# Antibody variants against large ribosomal subunit protein uL14c

The target, large ribosomal subunit protein uL14c: MIQPQTHLNVADNSGARELMCIRIIGASNRRYANIGDIVVAVIKEAIPNNNMTLERSEVIRAVIVRTRKELKRDNGMIIQYDDNAAVIIDQKRNPIGTRIFGAIAEELRDLNFTKIVSLAPDVL

The starting antibody Fv, numbered sequentially along each chain: VH: QVQLVQSGAEVKKPGASVKVSCKAFGYTSTRQNTHWVRQAPGQGLEWVGWINPKNGDTNYAQKFQGRVTMTRDTSISTAYMELSRLRSDDTAVYYCARIGNGNFGLTIWGQGTMVTVSS VL: DIQMTQSPSSVSASVGDRVTIACRASESIEISLNWYQQRPGKAPQLLIYALDTLQSGVPSRFSGSGSGTDFTLTINSLQPEDFATYYCQQYFNDTWTFGGGTKLEIK

The predicted pose of the binder on its target:
């Protein structure tokens, strides 16, 4: 379950490695974030030497691309990922990295995250 | 509101070096890389490289490896680009530039520094 | 370094025309492409970033498209202020590159 204080892996090459969720955008009373939800998060760990401006303690927006929670699809398939992961985005929902690591959920396509989907090596 | 102000025009002889400065005003972040882009008269844009103002790391276009050195002085918010062993085809306007907020587009440009290399 | 090839090197067009400018990368850059406009004697100005996102203040007559290695800038209904030189630029790797430029001239 992804909620405030949940730690997230970063699935992109933005320079951030670990986030902590602060809140879920879209409803003040929501308890959990799901695939395709946008969260406000703080950077807990970052890799030096990228040419981006991301560092520890910066507050950013990210979209959830994997969850450990089981996802039941209309066709009866159950999908479960090995981690909780997010991709950092700008205010126009563009990824700020140039590459996505690992698999991301197919549902992101229908939720209009087509640029993120195009960068992913696997869409499940 | 960030502004980049560059040093004045330079005239150099072949074989010399030139060092162009780029000072940031109104800038509140030291984490954005300073990029250098040159343009010879009547020609296209050429990316020279970038320098990270926080740690001093650099990355140069292959064409300039071994001739360009980028440095910075964080105490005065200034980046430098030095080009050595100048030749006539290094005659160009040299721009410094920085990315804008939230994207990799160069939106903040200095006024340019004309470097003329002639005998 | 990833090479960026623009075509054509120049194009003549009239006010009101639609113009397309092509840019090709030597290897896939996915969506990591910017477009710049440069008027004579001025620094370049960002038009489009992340393939197809308009920079703030850029008119909607500008659009970007493509993916992978092949990209297009389209200008619908040319205006007098659009006569300038246009550059594509990739930021996929740490070593950035510009295309050779396309000069758009009034016919």
């Amino acid at each position: 379950m992804i909620q405030p204080q949940t730690h997230l892996n970063v699935a992109d090459n933005s320079g951030a490695r670990e986030l902590m969720c602060i809140r879920i955008i879209g409803a003040s009373n929501r308890r959990y974030a799901n695939i395709g939800d946008i969260v406000v998060a703080v950077i807990k760990e970052a890799i030096p030497n990228n040419n981006m401006t991301l560092e520890r303690s910066e507050v950013i927006r990210a979209v959830i691309v994997r969850t450990r929670k089981e996802l039941k699809r209309d066709n009866g398939m159950i999908i479960q990922y090995d981690d909780n992961a997010a991709v950092i985005i700008d205010q126009k929902r563009n990824p700020i990295g140039t590459r996505i690591f690992g698999a991301i959920a197919e549902e992101l396509r229908d939720l209009n995250f087509t640029k993120i989907v195009s960068l992913a090596p696997d869409v499940l | 509101q960030v502004q980049l102000v560059q040093s004045g025009a330079e005239v150099k002889k072949p074989g010399a070096s030139v060092k162009v400065s780029c000072k940031a005003f109104g800038y509140t972040s030291t984490r954005q890389n300073t990029h250098w882009v040159r343009q010879a008269p009547g020609q296209g844009l050429e990316w020279v490289g970038w320098i990270n103002p926080k740690n001093g790391d650099t990355n140069y276009a292959q064409k300039f490896q071994g001739r360009v050195t980028m440095t910075r002085d964080t105490s005065i918010s200034t980046a430098y680009m030095e080009l050595s062993r100048l030749r006539s085809d290094d005659t160009a306007v040299y721009y410094c530039a920085r990315i804008g907020n939230g994207n990799f587009g160069l939106t903040i440009w200095g006024q340019g520094t004309m470097v003329t290399v002639s005998s | 370094d990833i090479q960026m090839t623009q075509s054509p090197s120049s194009v003549s067009a009239s006010v009101g025309d639609r113009v397309t400018i092509a840019c090709r990368a030597s290897e896939s850059i996915e969506i990591s492409l910017n477009w710049y406009q440069q008027r004579p004697g001025k620094a370049p100005q960002l038009l489009i970033y992340a393939l197809d996102t308009l920079q703030s203040g850029v008119p909607s007559r500008f659009s970007g498209s493509g993916s992978g290695t092949d990209f297009t800038l389209t200008i619908n209904s040319l205006q007098p202020e659009d006569f300038a030189t246009y550059y594509c630029q990739q930021y996929f790797n740490d070593t950035w590159t510009f295309g050779g430029g396309t000069k758009l001239e009034i016919k």

All structures and binding effects here were predicted by computation, and none was measured.

## 1. Heavy F104→E

Heavy F104, in CDR-H3, rested against target N51, M52 and I96. With glutamate there, the modelled interaction got weaker, and the starting antibody remained the template for further replacements. The variant could not be placed reliably on the target, but a carboxylate probably suited the nonpolar methionine and isoleucine less well than a ring.

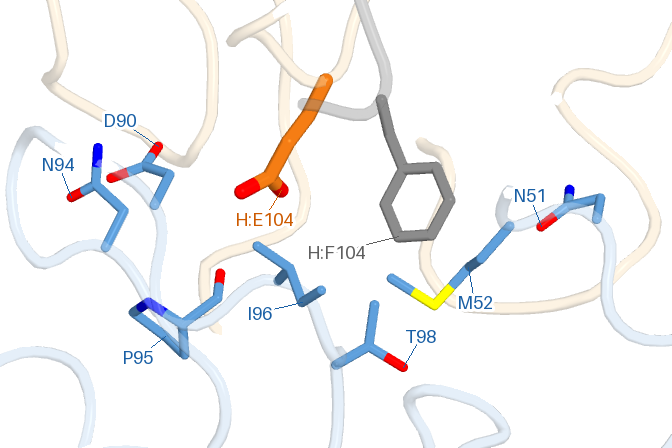
Heavy F104→E overlaid on the template's pose near target N51, M52 and I96, with the old side chain gray, the new one orange and target residues blue. Throughout, dashed lines are the polar contacts of just the one model drawn; only those that persist from model to model count as bonds in the text.

## 2. Light E30→K

In CDR-L1, light E30 lay against target L119, part of a helix. Lysine made a far better predicted binder, which became the template. It still touched L119, while heavy I99 gained contact with target M52. No new salt bridge explained the gain, though shedding a negative charge may have helped.

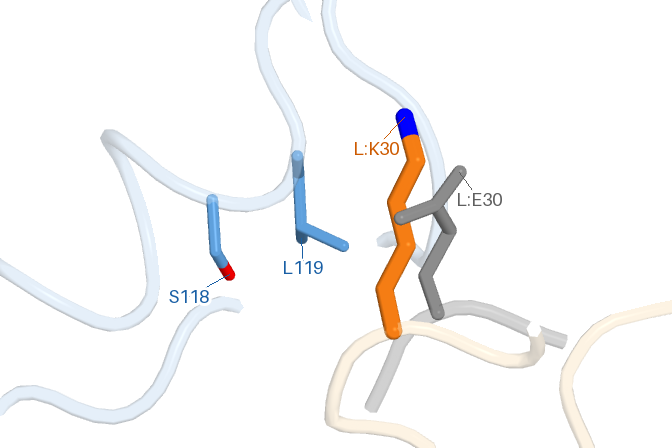
Light E30→K beside target S118 and L119.

## 3. Heavy F104→H / light K30→L / light F92→Y

Heavy F104 touched target N51 and I96, light K30 met target L119, and light F92's backbone hydrogen-bonded to target T98 and R99. Together, the replacements were predicted to be tolerated, with no clear gain, and were not kept. Histidine hydrogen-bonded to the backbone of target P95 and I96, leucine still met L119, and tyrosine retained the T98 bond. Each apparently preserved enough of its predecessor's role.

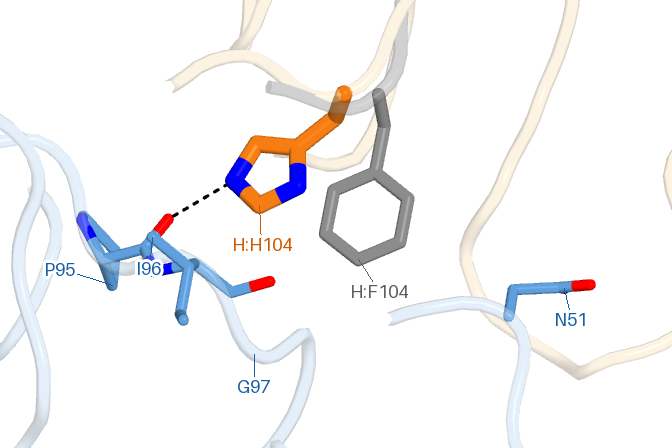
Heavy F104→H with target N51, P95 and I96.

## 4. Light T53→Q

Light T53, in CDR-L2, leaned on target K92 and hydrogen-bonded to target N94 and K115. Glutamine was expected to reduce affinity sharply and was dropped. No dependable pose emerged, but its longer side chain may have overshot partners that threonine's hydroxyl reached neatly.

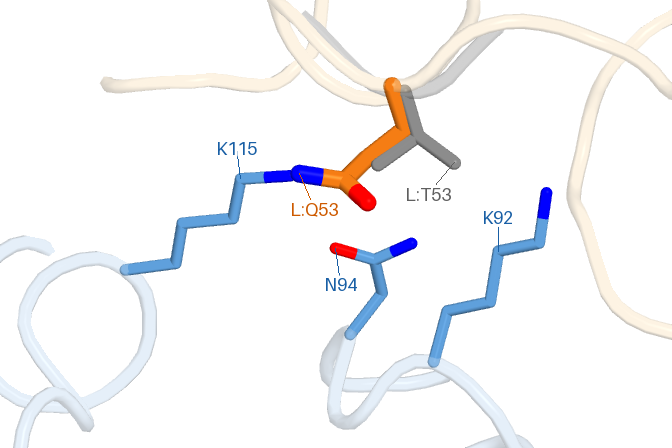
Light T53→Q overlaid on the template's pose near target K92, N94 and K115.

## 5. Heavy N52→T / light D52→G / light T53→H

Heavy N52 grazed target N49 and T53. Light D52 formed a salt bridge with target K115, which light T53 also hydrogen-bonded. This variant was a far poorer predicted binder, so the template stood. Its placement was uncertain, although removing both side-chain partners of K115 was a plausible cause.

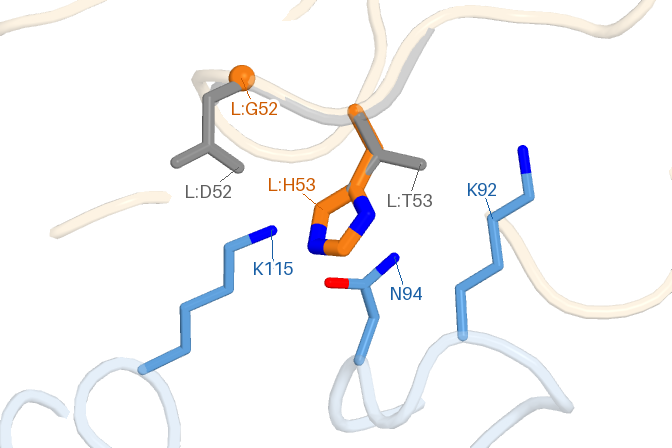
Light D52→G / T53→H overlaid on the template's pose near target K92, N94 and K115.

## 6. Light A50→W

Light A50 nestled against target N94, its backbone hydrogen-bonded to target K115. Tryptophan was predicted to be severely damaging and was set aside. The new contacts could not be trusted, but such a bulky ring probably kept CDR-L2 from approaching closely.

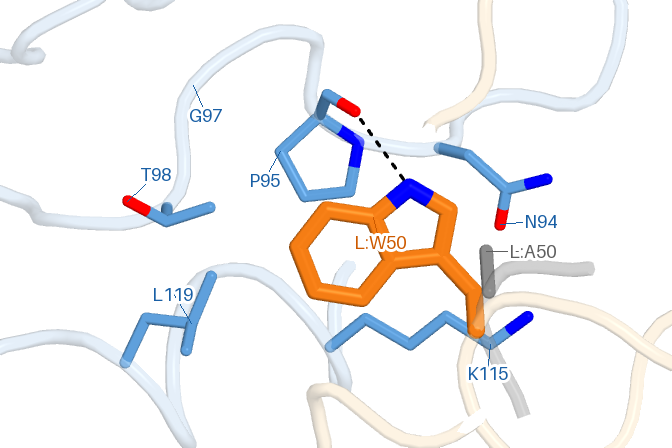
Light A50→W among target N94, P95 and K115.

## 7. Heavy R31→N / light T95→S

Heavy R31, in CDR-H1, touched target T53 and E55 and formed a salt bridge with target E58. Light T95 had no lasting target contact. The modelled interaction got stronger, and both replacements entered the template. Asparagine hydrogen-bonded to E55 and kept a backbone bond to target T53, but the salt bridge and some packing elsewhere disappeared. These contacts did not explain the improvement, and neither replacement could be credited alone.

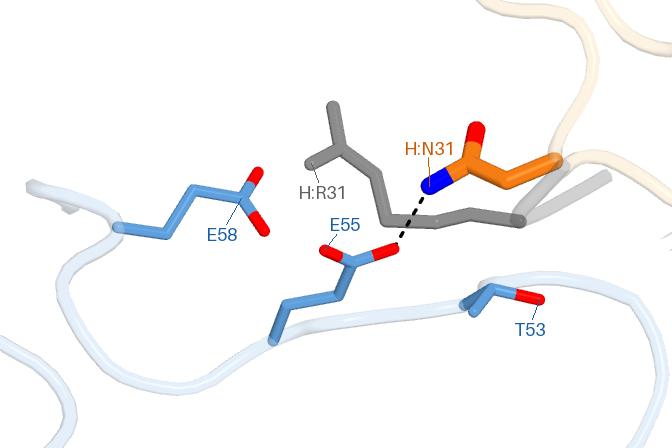
Heavy R31→N with target T53, E55 and E58.

## 8. Heavy G102→L / light I31→A / light S32→T

Light I31 sat against target K115 and L119, while heavy G102 and light S32 skimmed target D90 and T98, respectively. The combination was expected to reduce affinity greatly and went no further. No reliable pose was available to show why, though shrinking isoleucine to alanine may have removed nonpolar packing against the helix.

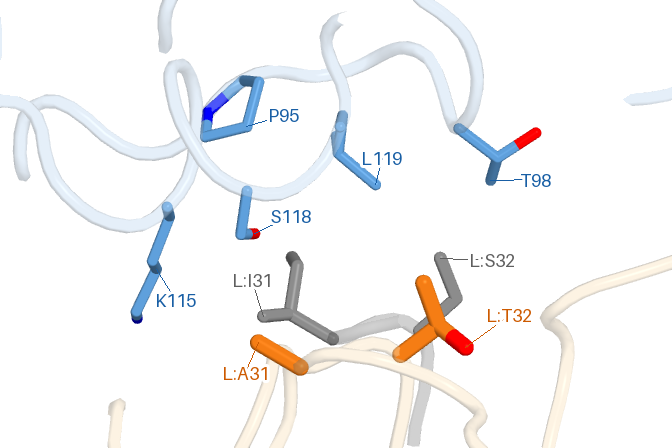
Light I31→A / S32→T near target T98, K115 and L119.

## 9. Heavy I99→D / heavy F104→R / light W96→Y

Heavy F104 covered target M52, P95 and I96. Light W96 pressed against target N51, which heavy I99 only brushed. A much poorer predicted binder resulted, leaving the template unchanged. Its pose was unresolved, but burying two charged groups near a largely nonpolar patch would probably be costly.

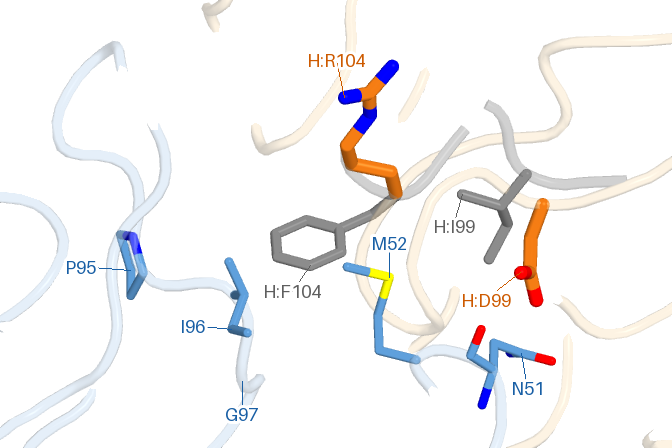
Heavy I99→D / F104→R overlaid on the template's pose near target N51, M52 and I96.

## 10. Heavy N55→D / light Y49→F

Heavy N55 made no consistent target contact, and light Y49, a framework residue, lightly touched target D90, K92 and N94. The modelled interaction got much weaker, and the pair was discarded. No convincing pose was found, and the sparse original contacts left it unclear whether the added charge or the lost hydroxyl mattered.

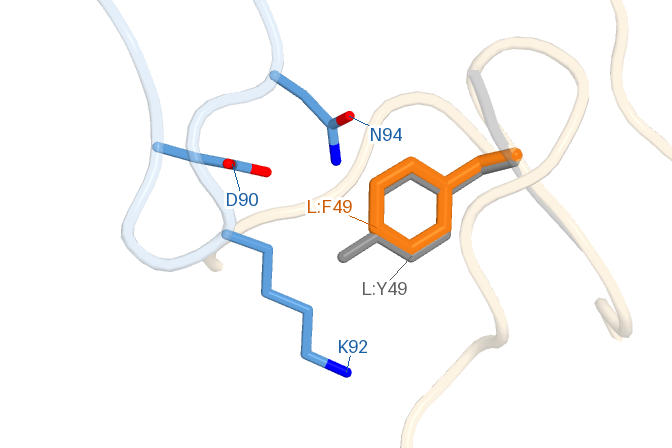
Light Y49→F overlaid on the template's pose near target D90, K92 and N94.

## 11. Heavy G102→L

Heavy G102, in CDR-H3, scarcely reached target D90. On its own, leucine was predicted to be advantageous, and it joined the template. It settled against target I96, while heavy F104 traded contact with I96 for target N51. Covering isoleucine with another nonpolar side chain likely helped, suggesting that variant 8 had suffered from its light-chain replacements.

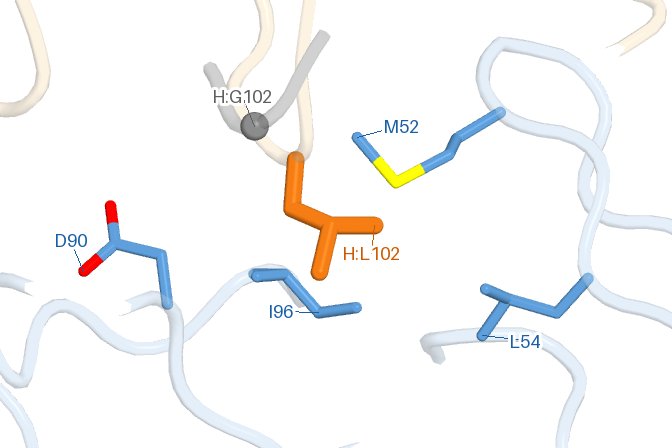
Heavy G102→L among target M52, L54, D90 and I96.

## 12. Light S32→Q / light N93→W

Light S32 and N93 made glancing contact with target T98 and R99, respectively. Predicted to be highly damaging, the pair was not retained. Glutamine reached target L119 and hydrogen-bonded to the backbone of T98, while tryptophan hardly engaged R99. Light F92, however, lost its packing and backbone bond with T98, so the new contacts may have displaced more useful ones.

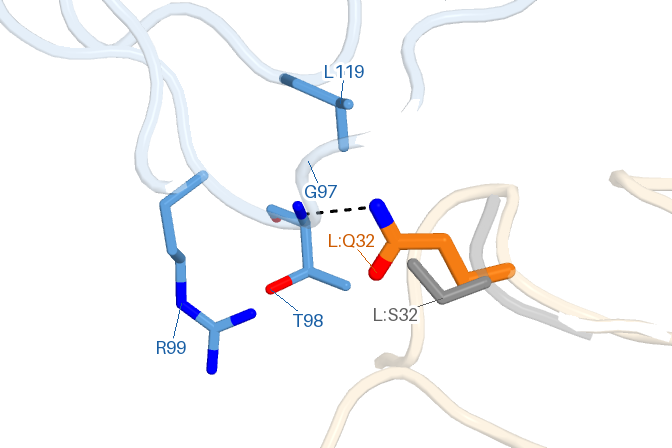
Light S32→Q with target T98, R99 and L119.

## 13. Light I31→M

Light I31 lay across target K115 and L119. Methionine left the modelled interaction about as strong as before, so the template kept isoleucine. The new side chain held both contacts and added target P95. Elsewhere, heavy F104 reached target G97, and light F92 lost packing against target T98. Either sizeable nonpolar residue seemed to suit the helix.

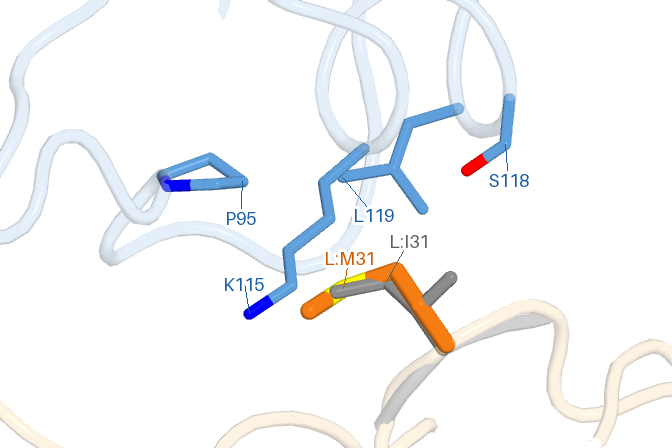
Light I31→M beside target P95, K115 and L119.

## 14. Heavy N31→R / light F92→Y / light N93→S

In this template, heavy N31 only grazed target T53 and E55. Light F92 engaged target T98 and R99 through packing and backbone bonds, and light N93 brushed R99. The replacements were expected to enhance affinity, and all were kept. The restored arginine formed salt bridges with target E55 and E58. Tyrosine retained the packing and the R99 bond, while serine made no steady contact. Charge pairing may have contributed, but variant 7 had improved while losing this arginine, so its role remained uncertain.

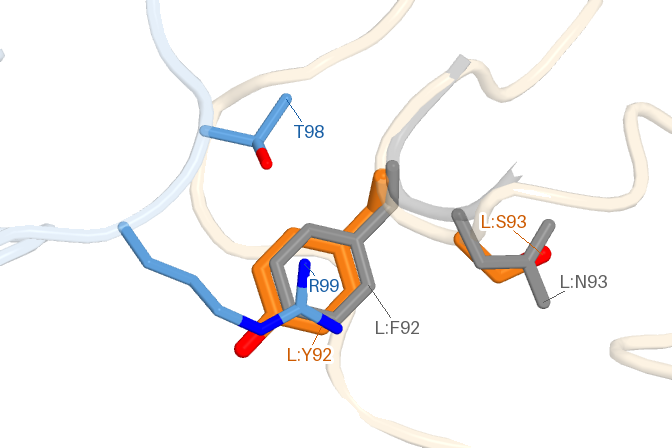
Light F92→Y / N93→S with target T98 and R99.

## What the predictions favor

Variant 14 was the best overall and a far better predicted binder than the start. It carried heavy G102→L and light E30→K / F92→Y / N93→S / T95→S.

Its sequence: VH: QVQLVQSGAEVKKPGASVKVSCKAFGYTSTRQNTHWVRQAPGQGLEWVGWINPKNGDTNYAQKFQGRVTMTRDTSISTAYMELSRLRSDDTAVYYCARIGNLNFGLTIWGQGTMVTVSS VL: DIQMTQSPSSVSASVGDRVTIACRASESIKISLNWYQQRPGKAPQLLIYALDTLQSGVPSRFSGSGSGTDFTLTINSLQPEDFATYYCQQYYSDSWTFGGGTKLEIK

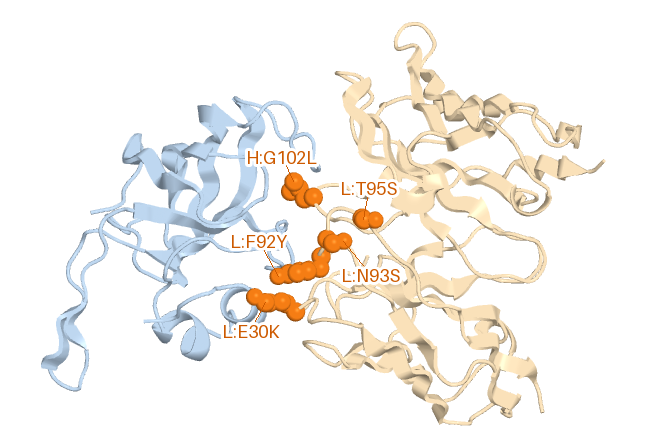
The final complex, with the target pale blue, the antibody pale orange and side chains that differ from the start as orange spheres.

The predictions favor nonpolar CDR-H3 side chains over target M52 and I96: leucine at heavy 102 and a ring at heavy 104, alongside heavy I99. Against the target helix, they favor a sizeable nonpolar residue at light 31 and lysine over glutamate at light 30, where leucine was also tolerated in combination.

Around target N94 and K115, they favor a compact CDR-L2, with small A50, acidic D52 and hydrogen-bonding T53 in the light chain. Aromatic light Y91 and Y92 covered target T98 and R99, while basic heavy R31 and K54 met the acidic patch at target E55 and E58.

The predictions argue against charge at heavy 104, bulk at light 50 and larger side chains at light 53. Combined replacements also suggest caution about shrinking light 31, enlarging light 32 and 93 together, or pairing heavy N55→D with light Y49→F.